# Designing a nanobody against a tail fiber assembly protein

Target sequence: MTTEQLQAQVDTLKVRVFDLSETIQGLSALRAQYEEVLQKLIAVSGVEIGEDGQVKLDDLVAKIEAQFAEETTEEADA

Starting nanobody: QVQLQESGGGLVQAGGSLRLSCAVSGSNINDYLMGWYRQAPGKQREFVASIGALGRTDYRDSVKGRFTISRDNAKNTVYLQMNSLKPEDTAVYYCNAFRLSIYDGGSLDVYWGQGTQVTVSS

Co-folded model of the target and the binder:
Amino acid sequence: MTTEQLQAQVDTLKVRVFDLSETIQGLSALRAQYEEVLQKLIAVSGVEIGEDGQVKLDDLVAKIEAQFAEETTEEADA
Amino acid sequence: QVQLQESGGGLVQAGGSLRLSCAVSGSNINDYLMGWYRQAPGKQREFVASIGALGRTDYRDSVKGRFTISRDNAKNTVYLQMNSLKPEDTAVYYCNAFRLSIYDGGSLDVYWGQGTQVTVSS
């Protein structure tokens, strides 16, 4: 492999690193937006927070579903 | 053990100002969405302000222009500057730290402070 071929590979890898870095920045910004929504949902849901500060997403969903199930009106028998 | 401690609350006349602080121990705040919530007696806890790890801020509409959230990662502390206070701002103010867990998919790291009372008299 010539010096010119190695330099071309280095240049290609530099472009790929730049592109991946931009993708990571975009994904981090999107994650931050979803974190804002999830934090507000936790604050109003009443979901229990574990002793280590952990909350499972499935537990958040189950808590919200249980609240709507409690409000379900049984069909009137009259 | 991550712990959040609020301070700076108190009694103030309407139109006055207070600065709340939230000191965090047991972890740095660099990767956390930090926030302030408040709860008045008999009411639901409500969002006040948040500041993300990248510095993006968000505010409840009723406090925009009056309240400013900031973070100082070097001091591991978050602030809420409250200006032009109104009686309806009376509440216990809670600091919150939140992030997605990067090592345990489907998990969230959530911590609350014990709260600091803000009372705004007419």
């Amino acid at each position: 492999m010539t010096t010119e071929q190695l330099q071309a590979q280095v240049d290609t890898l530099k472009v790929r690193v730049f592109d991946l870095s931009e993708t990571i920045q975009g994904l981090s910004a999107l994650r931050a937006q979803y974190e804002e929504v999830l934090q507000k949902l936790i604050a109003v849901s009443g979901v229990e927070i574990g002793e280590d500060g952990q909350v499972k997403l499935d537990d958040l969903v189950a808590k919200i579903e249980a609240q709507f199930a409690e409000e379900t009106t049984e069909e009137a028998d009259a | 053990q991550v712990q959040l401690q609020e301070s700076g609350g108190g009694l103030v006349q309407a139109g006055g100002s207070l600065r709340l602080s939230c000191a965090v121990s047991g972890s740095n705040i660099n990767d956390y969405l930090m926030g302030w919530y408040r709860q008045a007696p008999g009411k639901q806890r409500e969002f006040v302000a948040s500041i993300g790890a990248l510095g993006r801020t968000d505010y409840r509409d009723s406090v925009k222009g009056r309240f400013t959230i900031s973070r100082d990662n070097a001091k591991n502390t978050v602030y809420l500057q409250m200006n032009s206070l109104k009686p309806e701002d009376t509440a216990v103010y809670y600091c919150n730290a939140f992030r997605l867990s990067i090592y345990d998919g489907g998990s969230l790291d959530v911590y609350w402070g014990q709260g600091t009372q803000v009372t705004v008299s007419s």

The site on this tail fiber assembly protein includes a helical stretch from Arg31 to Val44 and a short strand from Gly53 to Lys56. All structures and binding outcomes here are predictions from modelled complexes, not measurements. Nanobody residues are numbered sequentially. The starting design, our first lead, has no reliable pose.

## Step 1: R56I + F98Y + G106D

This combination is predicted to weaken binding. It removes a positive charge from CDR2 and adds a hydroxyl and a negative charge to CDR3. Neither design docks convincingly, so contacts cannot explain the difference.

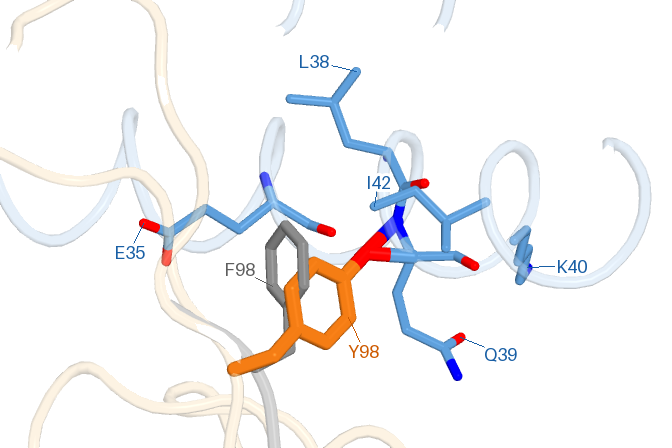
F98Y near target Glu35, Leu38 and Gln39, with the old side chain gray, the new one orange and target residues blue. Each close-up shows one of several predicted models, with close polar atoms joined by dashes; some don't hold up in repeat predictions, and the text doesn't count them.

## Step 2: L33S

The variant is expected to be a weaker binder. A small polar side chain replaces leucine in CDR1, but with both poses uncertain, the cause is unclear.

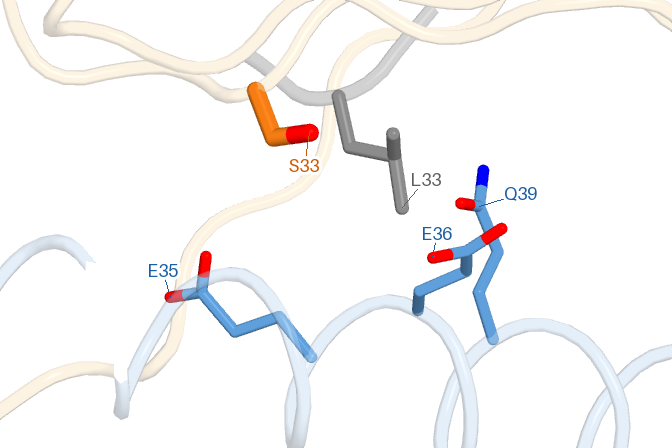
L33S with target Glu35, Glu36 and Gln39.

## Step 3: L100I

The modelled interface improves, and L100I becomes the current lead. A credible pose emerges, with CDR3 Ile100 resting against target Glu35 and Leu38 and hydrogen-bonding to Glu35 through its backbone. Isoleucine branches closer to the backbone than leucine, which may help shape the loop.

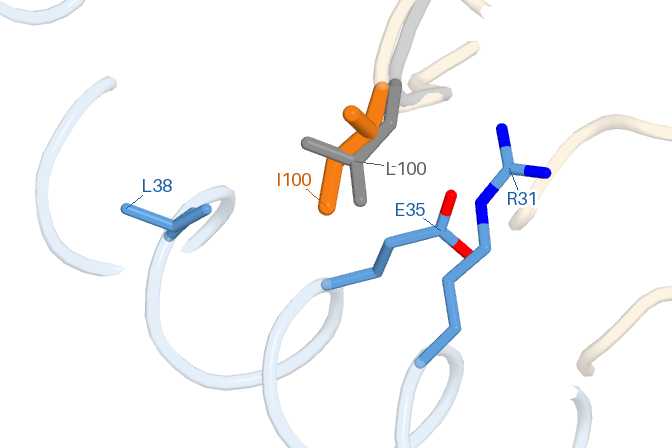
L100I with target Arg31, Glu35 and Leu38.

## Step 4: L33K + N96S + F98H

These substitutions are predicted to diminish binding sharply, leaving no dependable pose. In the current lead, all three residues touch target Gln39: Leu33 and Phe98 lie against it, and Asn96 also hydrogen-bonds to it. Disturbing this cluster probably matters, though the individual effects are inseparable.

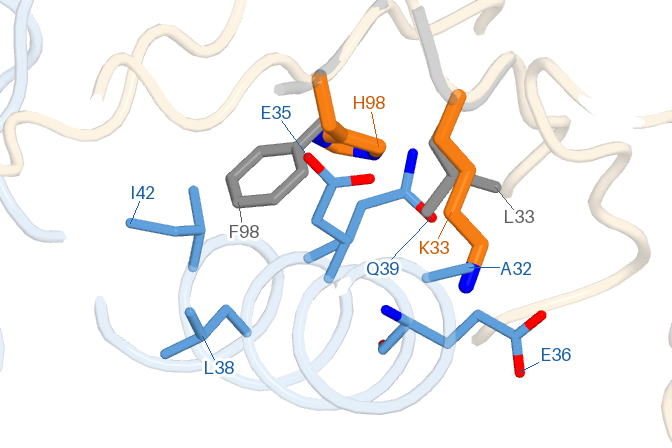
F98H and L33K overlaid on the earlier pose, near target Glu35, Leu38 and Gln39.

## Step 5: L33Q + F98Q

This pair falls far behind in the prediction. Leu33 had covered target Glu35, Glu36 and Gln39, while Phe98 covered Glu35, Leu38 and Gln39. The pose becomes uncertain, perhaps because flexible, polar glutamines replace that packing poorly.

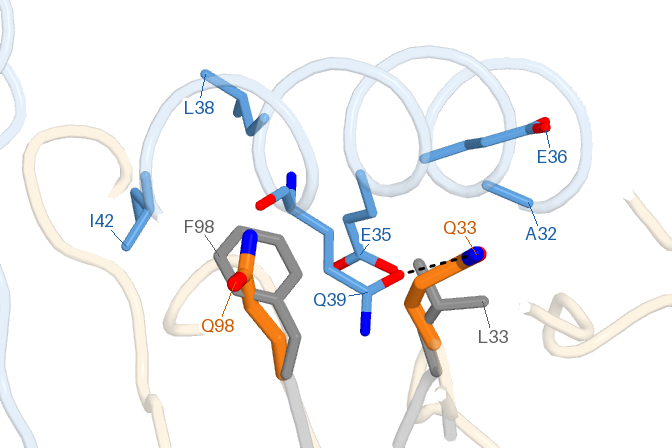
L33Q and F98Q with target Glu35, Glu36, Leu38 and Gln39.

## Step 6: D58R

Predicted binding weakens greatly, and the pose is lost. CDR2 Asp58 forms a salt bridge with target Lys40, despite lying near the like-charged Glu36. Arginine might suit Glu36, but losing the bridge and facing Lys40 with a positive charge apparently costs more.

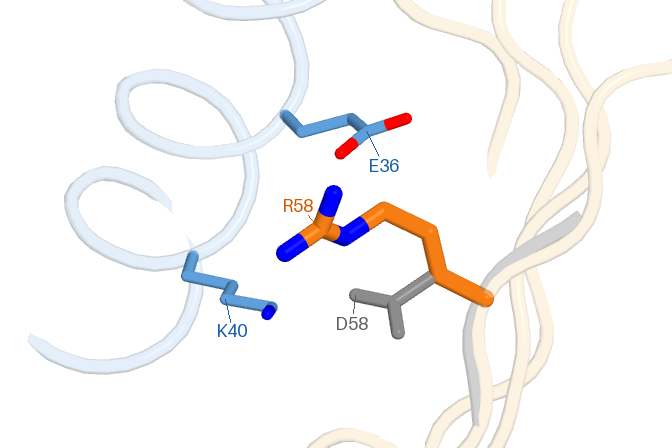
D58R overlaid on the earlier pose, beside target Glu36 and Lys40.

## Step 7: F98Q + G106W

The modelled interface deteriorates badly, with no settled pose. Position 98 again loses its hydrophobic ring. Gly106 had made a backbone hydrogen bond with target Leu57, which bulky tryptophan could disrupt. Either substitution may be responsible.

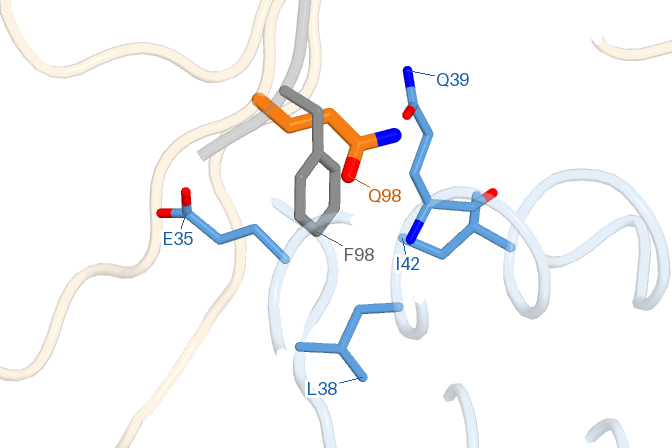
F98Q with target Glu35, Leu38, Gln39 and Ile42.

## Step 8: G52N + F98L

The pair is predicted to strengthen binding and is carried forward. CDR2 Asn52 reaches target Ala32, where glycine had no steady contact, and Leu98 keeps phenylalanine's partners, so an aromatic ring seems unnecessary. Elsewhere, binder Leu33 gains a backbone hydrogen bond to target Gln39, Ser107 meets Gln54, and Leu108 meets Leu38.

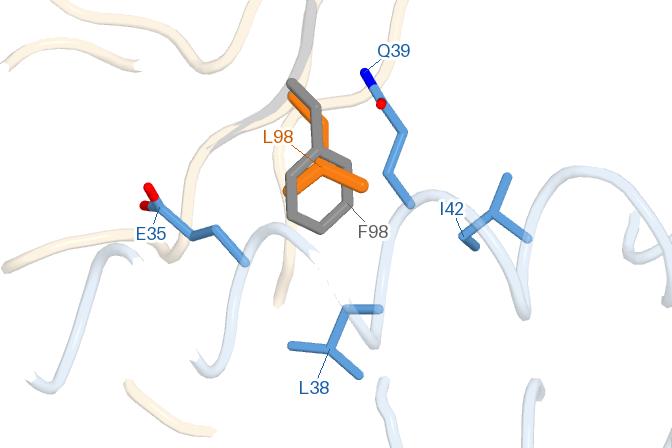
F98L with target Glu35, Leu38, Gln39 and Ile42.

## Step 9: L33S + L54A + S107V

This trio comes out ahead in the prediction and becomes the current lead. Ser33 gives up packing on target Glu36 and Gln39, but adds a second hydrogen bond to Gln39. CDR2 Ala54 only grazes target Ala29, which leucine had rested on, while Val107 keeps the Gln54 contact.

Binder Asn96 gains a backbone hydrogen bond to Gln39 and Leu98 reaches Ile42, although framework Tyr37 loses its contacts with Gln39 and Lys40. L33S alone fared worse in step 2, so either its effect depends on context or its companions supply the gain.

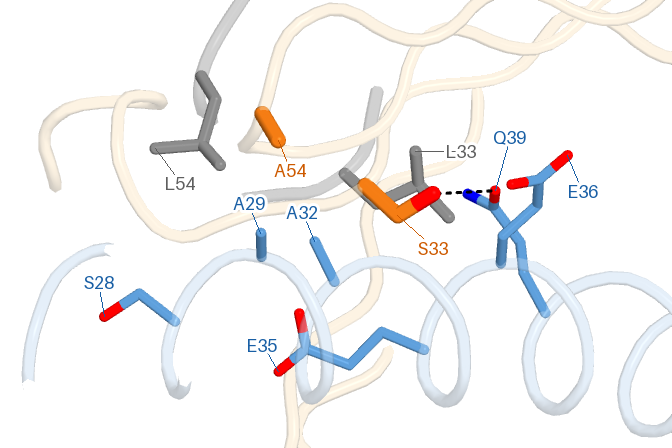
L33S and L54A with target Ala29, Ala32, Glu35 and Gln39.

## Step 10: D31R + S33T + S50W + G106I

The result is expected to be a much weaker binder, without a trustworthy pose. Binder Asp31 and Ser50 had only brushed the helix, whereas Ser33 bonded to target Gln39 and Gly106 to Leu57. Every replacement is larger, so crowding is plausible.

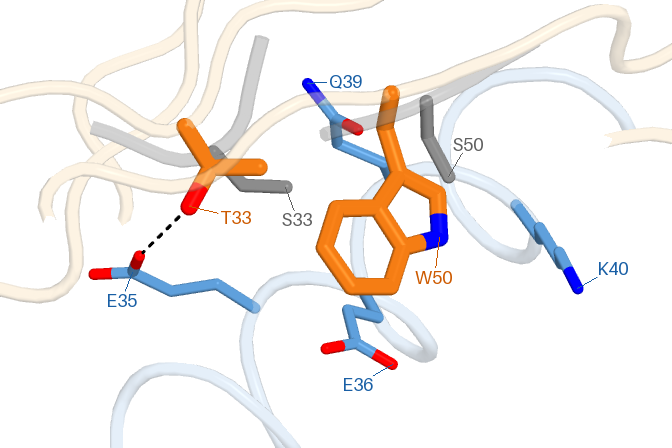
S33T and S50W with target Glu35, Glu36, Gln39 and Lys40.

## Step 11: A53T

Predicted binding is essentially unchanged, and the current lead stays. In CDR2, threonine skims target Glu35 as well as alanine's neighbor Ala32, and binder Tyr37 regains contact with Gln39. This peripheral position seems to tolerate either residue.

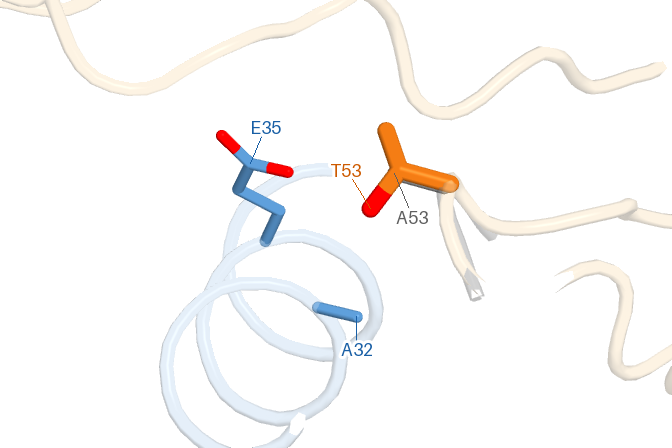
A53T with target Ala32 and Glu35.

## Step 12: A97Y + R99H + V110L

These CDR3 substitutions are predicted to weaken binding severely, and no clear pose remains. Ala97 and Arg99 had made only glancing contacts. Val110, however, nestled against target Ile42, Ile49 and Val55, its backbone bonded to Gly53. Leucine may fit that patch poorly, or tyrosine may crowd the loop.

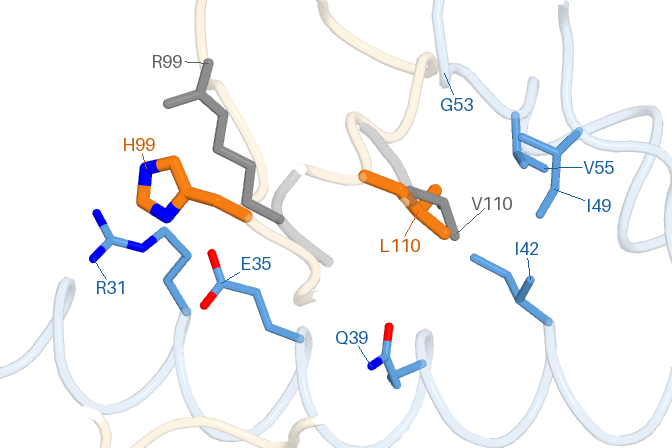
V110L and R99H with target Glu35, Ile42, Ile49 and Val55.

## Step 13: N52R + R56D + I100P + D109E

The variant lands far behind in the prediction and no longer docks reliably. In the current lead, Asn52 hydrogen-bonds to target Glu36 and Arg56 forms a salt bridge with it; aspartate at 56 would repel it. Proline lacks a backbone NH, which could cost position 100 its bond to Glu35. Binder Asp109 had been marginal.

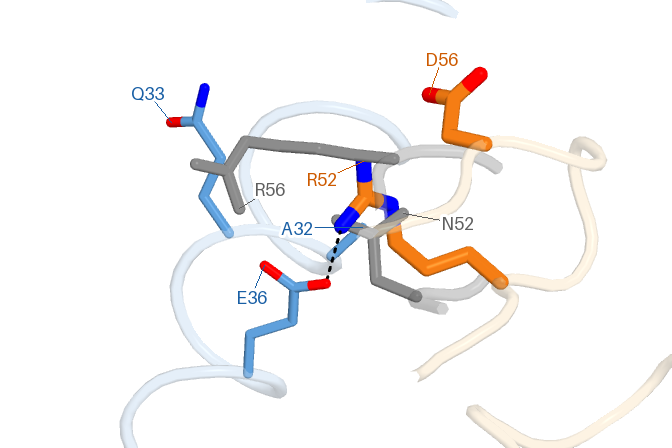
N52R and R56D with target Ala32, Gln33 and Glu36.

## Step 14: A53T + T57L + S101N + Y103D

Together these are predicted to boost binding, giving a new lead. Binder Thr53 lightly touches target Arg31, Ala32 and Glu35, and Asn101 now brushes Gln54. Binder positions 57 and 103 still lack steady contacts. Tyr37 regains Gln39, while Ser33 loses Glu35. These small shifts do not explain the gain, and A53T alone was neutral.

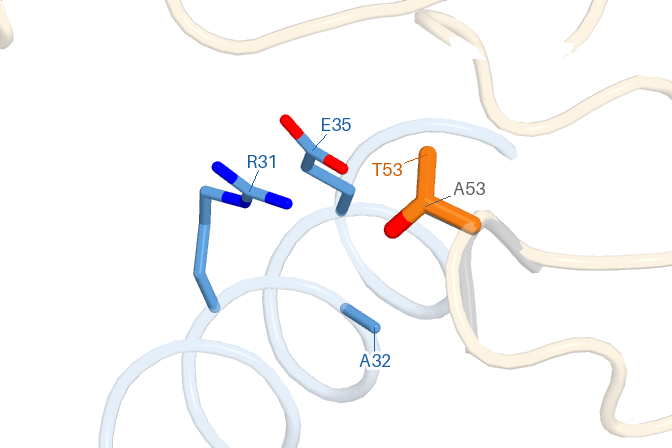
A53T with target Arg31, Ala32 and Glu35.

## Step 15: N28S + I29V

The prediction hardly moves, so the current lead is kept. Neither CDR1 position holds a steady target contact before or after, consistent with the lack of effect.

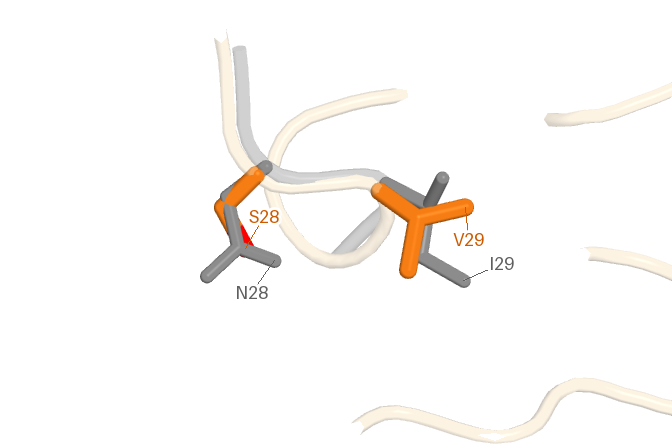
N28S and I29V, with no target residue close enough to be drawn.

## Step 16: L98H

The modelled interface deteriorates markedly, and the pose is lost. Leu98 had packed against target Glu35, Leu38, Gln39 and Ile42, and polar histidine probably suits that partly hydrophobic surface poorly. This isolated substitution supports the suspicion about position 98 in steps 4, 5 and 7.

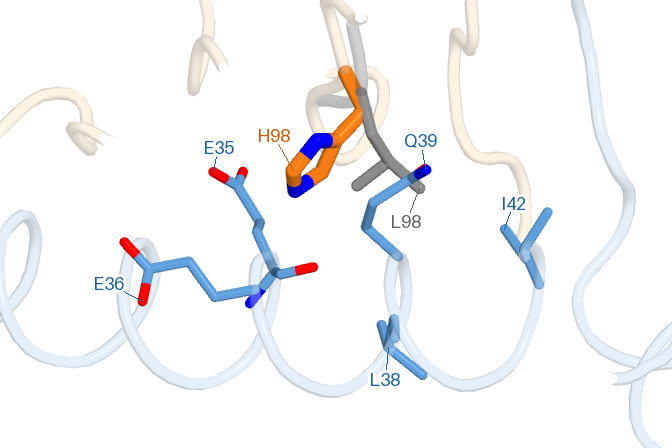
L98H with target Glu35, Leu38, Gln39 and Ile42.

## Step 17: S50T + L108G

This pair is predicted to diminish binding greatly. Thr50, like serine, only skims target Glu36 and Gln39. Gly108 keeps the backbone bond to Val55 but loses leucine's packing on target Leu38, Ile42 and Leu57, the likelier cause. Binder Leu98 also loses Ile42, and Gly106 its bond to Leu57. New contacts from binder Thr53 to Glu35 and Val107 to Lys56 do not compensate.

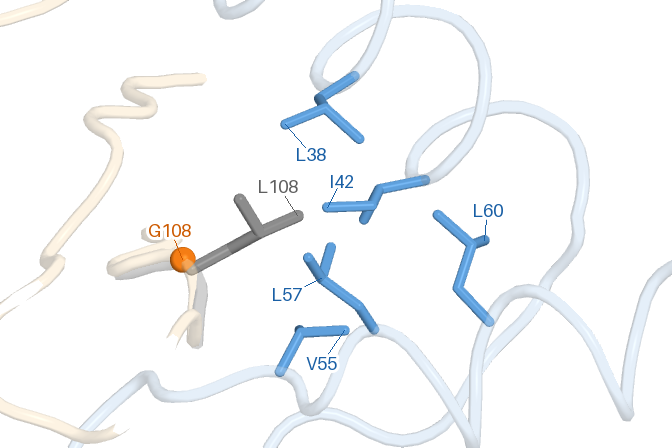
L108G with target Leu38, Ile42, Val55 and Leu57.

## What the target wants

The best design is the lead from step 14: QVQLQESGGGLVQAGGSLRLSCAVSGSNINDYSMGWYRQAPGKQREFVASINTAGRLDYRDSVKGRFTISRDNAKNTVYLQMNSLKPEDTAVYYCNALRINIDDGGVLDVYWGQGTQVTVSS

It carries L33S + G52N + A53T + L54A + T57L + F98L + L100I + S101N + Y103D + S107V. It is predicted to bind far better than the start, with moderate confidence in the modelled interface.

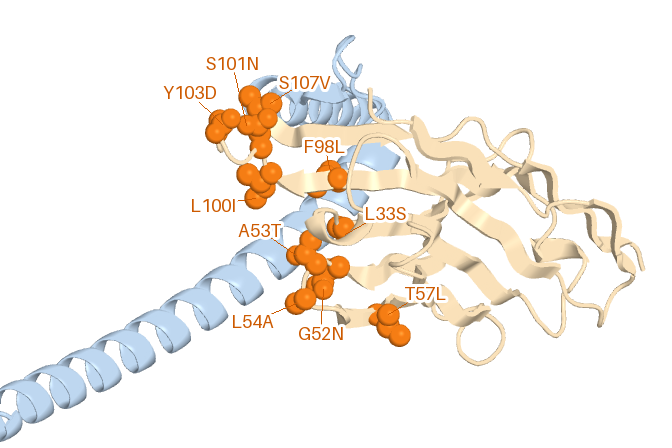
The final complex, with the target pale blue, the binder pale orange and side chains that differ from the start as orange spheres.

The predictions favor aliphatic CDR3 side chains: Leu98, Ile100, Leu108 and Val110 together cover target Leu38, Ile42, Ile49, Val55 and Leu57. Backbone hydrogen bonds from binder Gly106, Leu108 and Val110 run along target Leu57, Val55 and Gly53. Framework Tyr37, Phe47 and Trp112 add aromatic packing on the helix.

The helix's polar residues call for matched partners: binder Ser33 and Asn96 for target Gln39, Asn52 and Arg56 for Glu36, and Asp58 for Lys40.

The clearest things to avoid, according to the predictions, are histidine at binder position 98 and a charge reversal at 58. With less certainty, because they were tested only in combinations, also avoid glutamine at 98, aspartate at 56, proline at 100, replacing Gly106 and stripping the side chain from Leu108.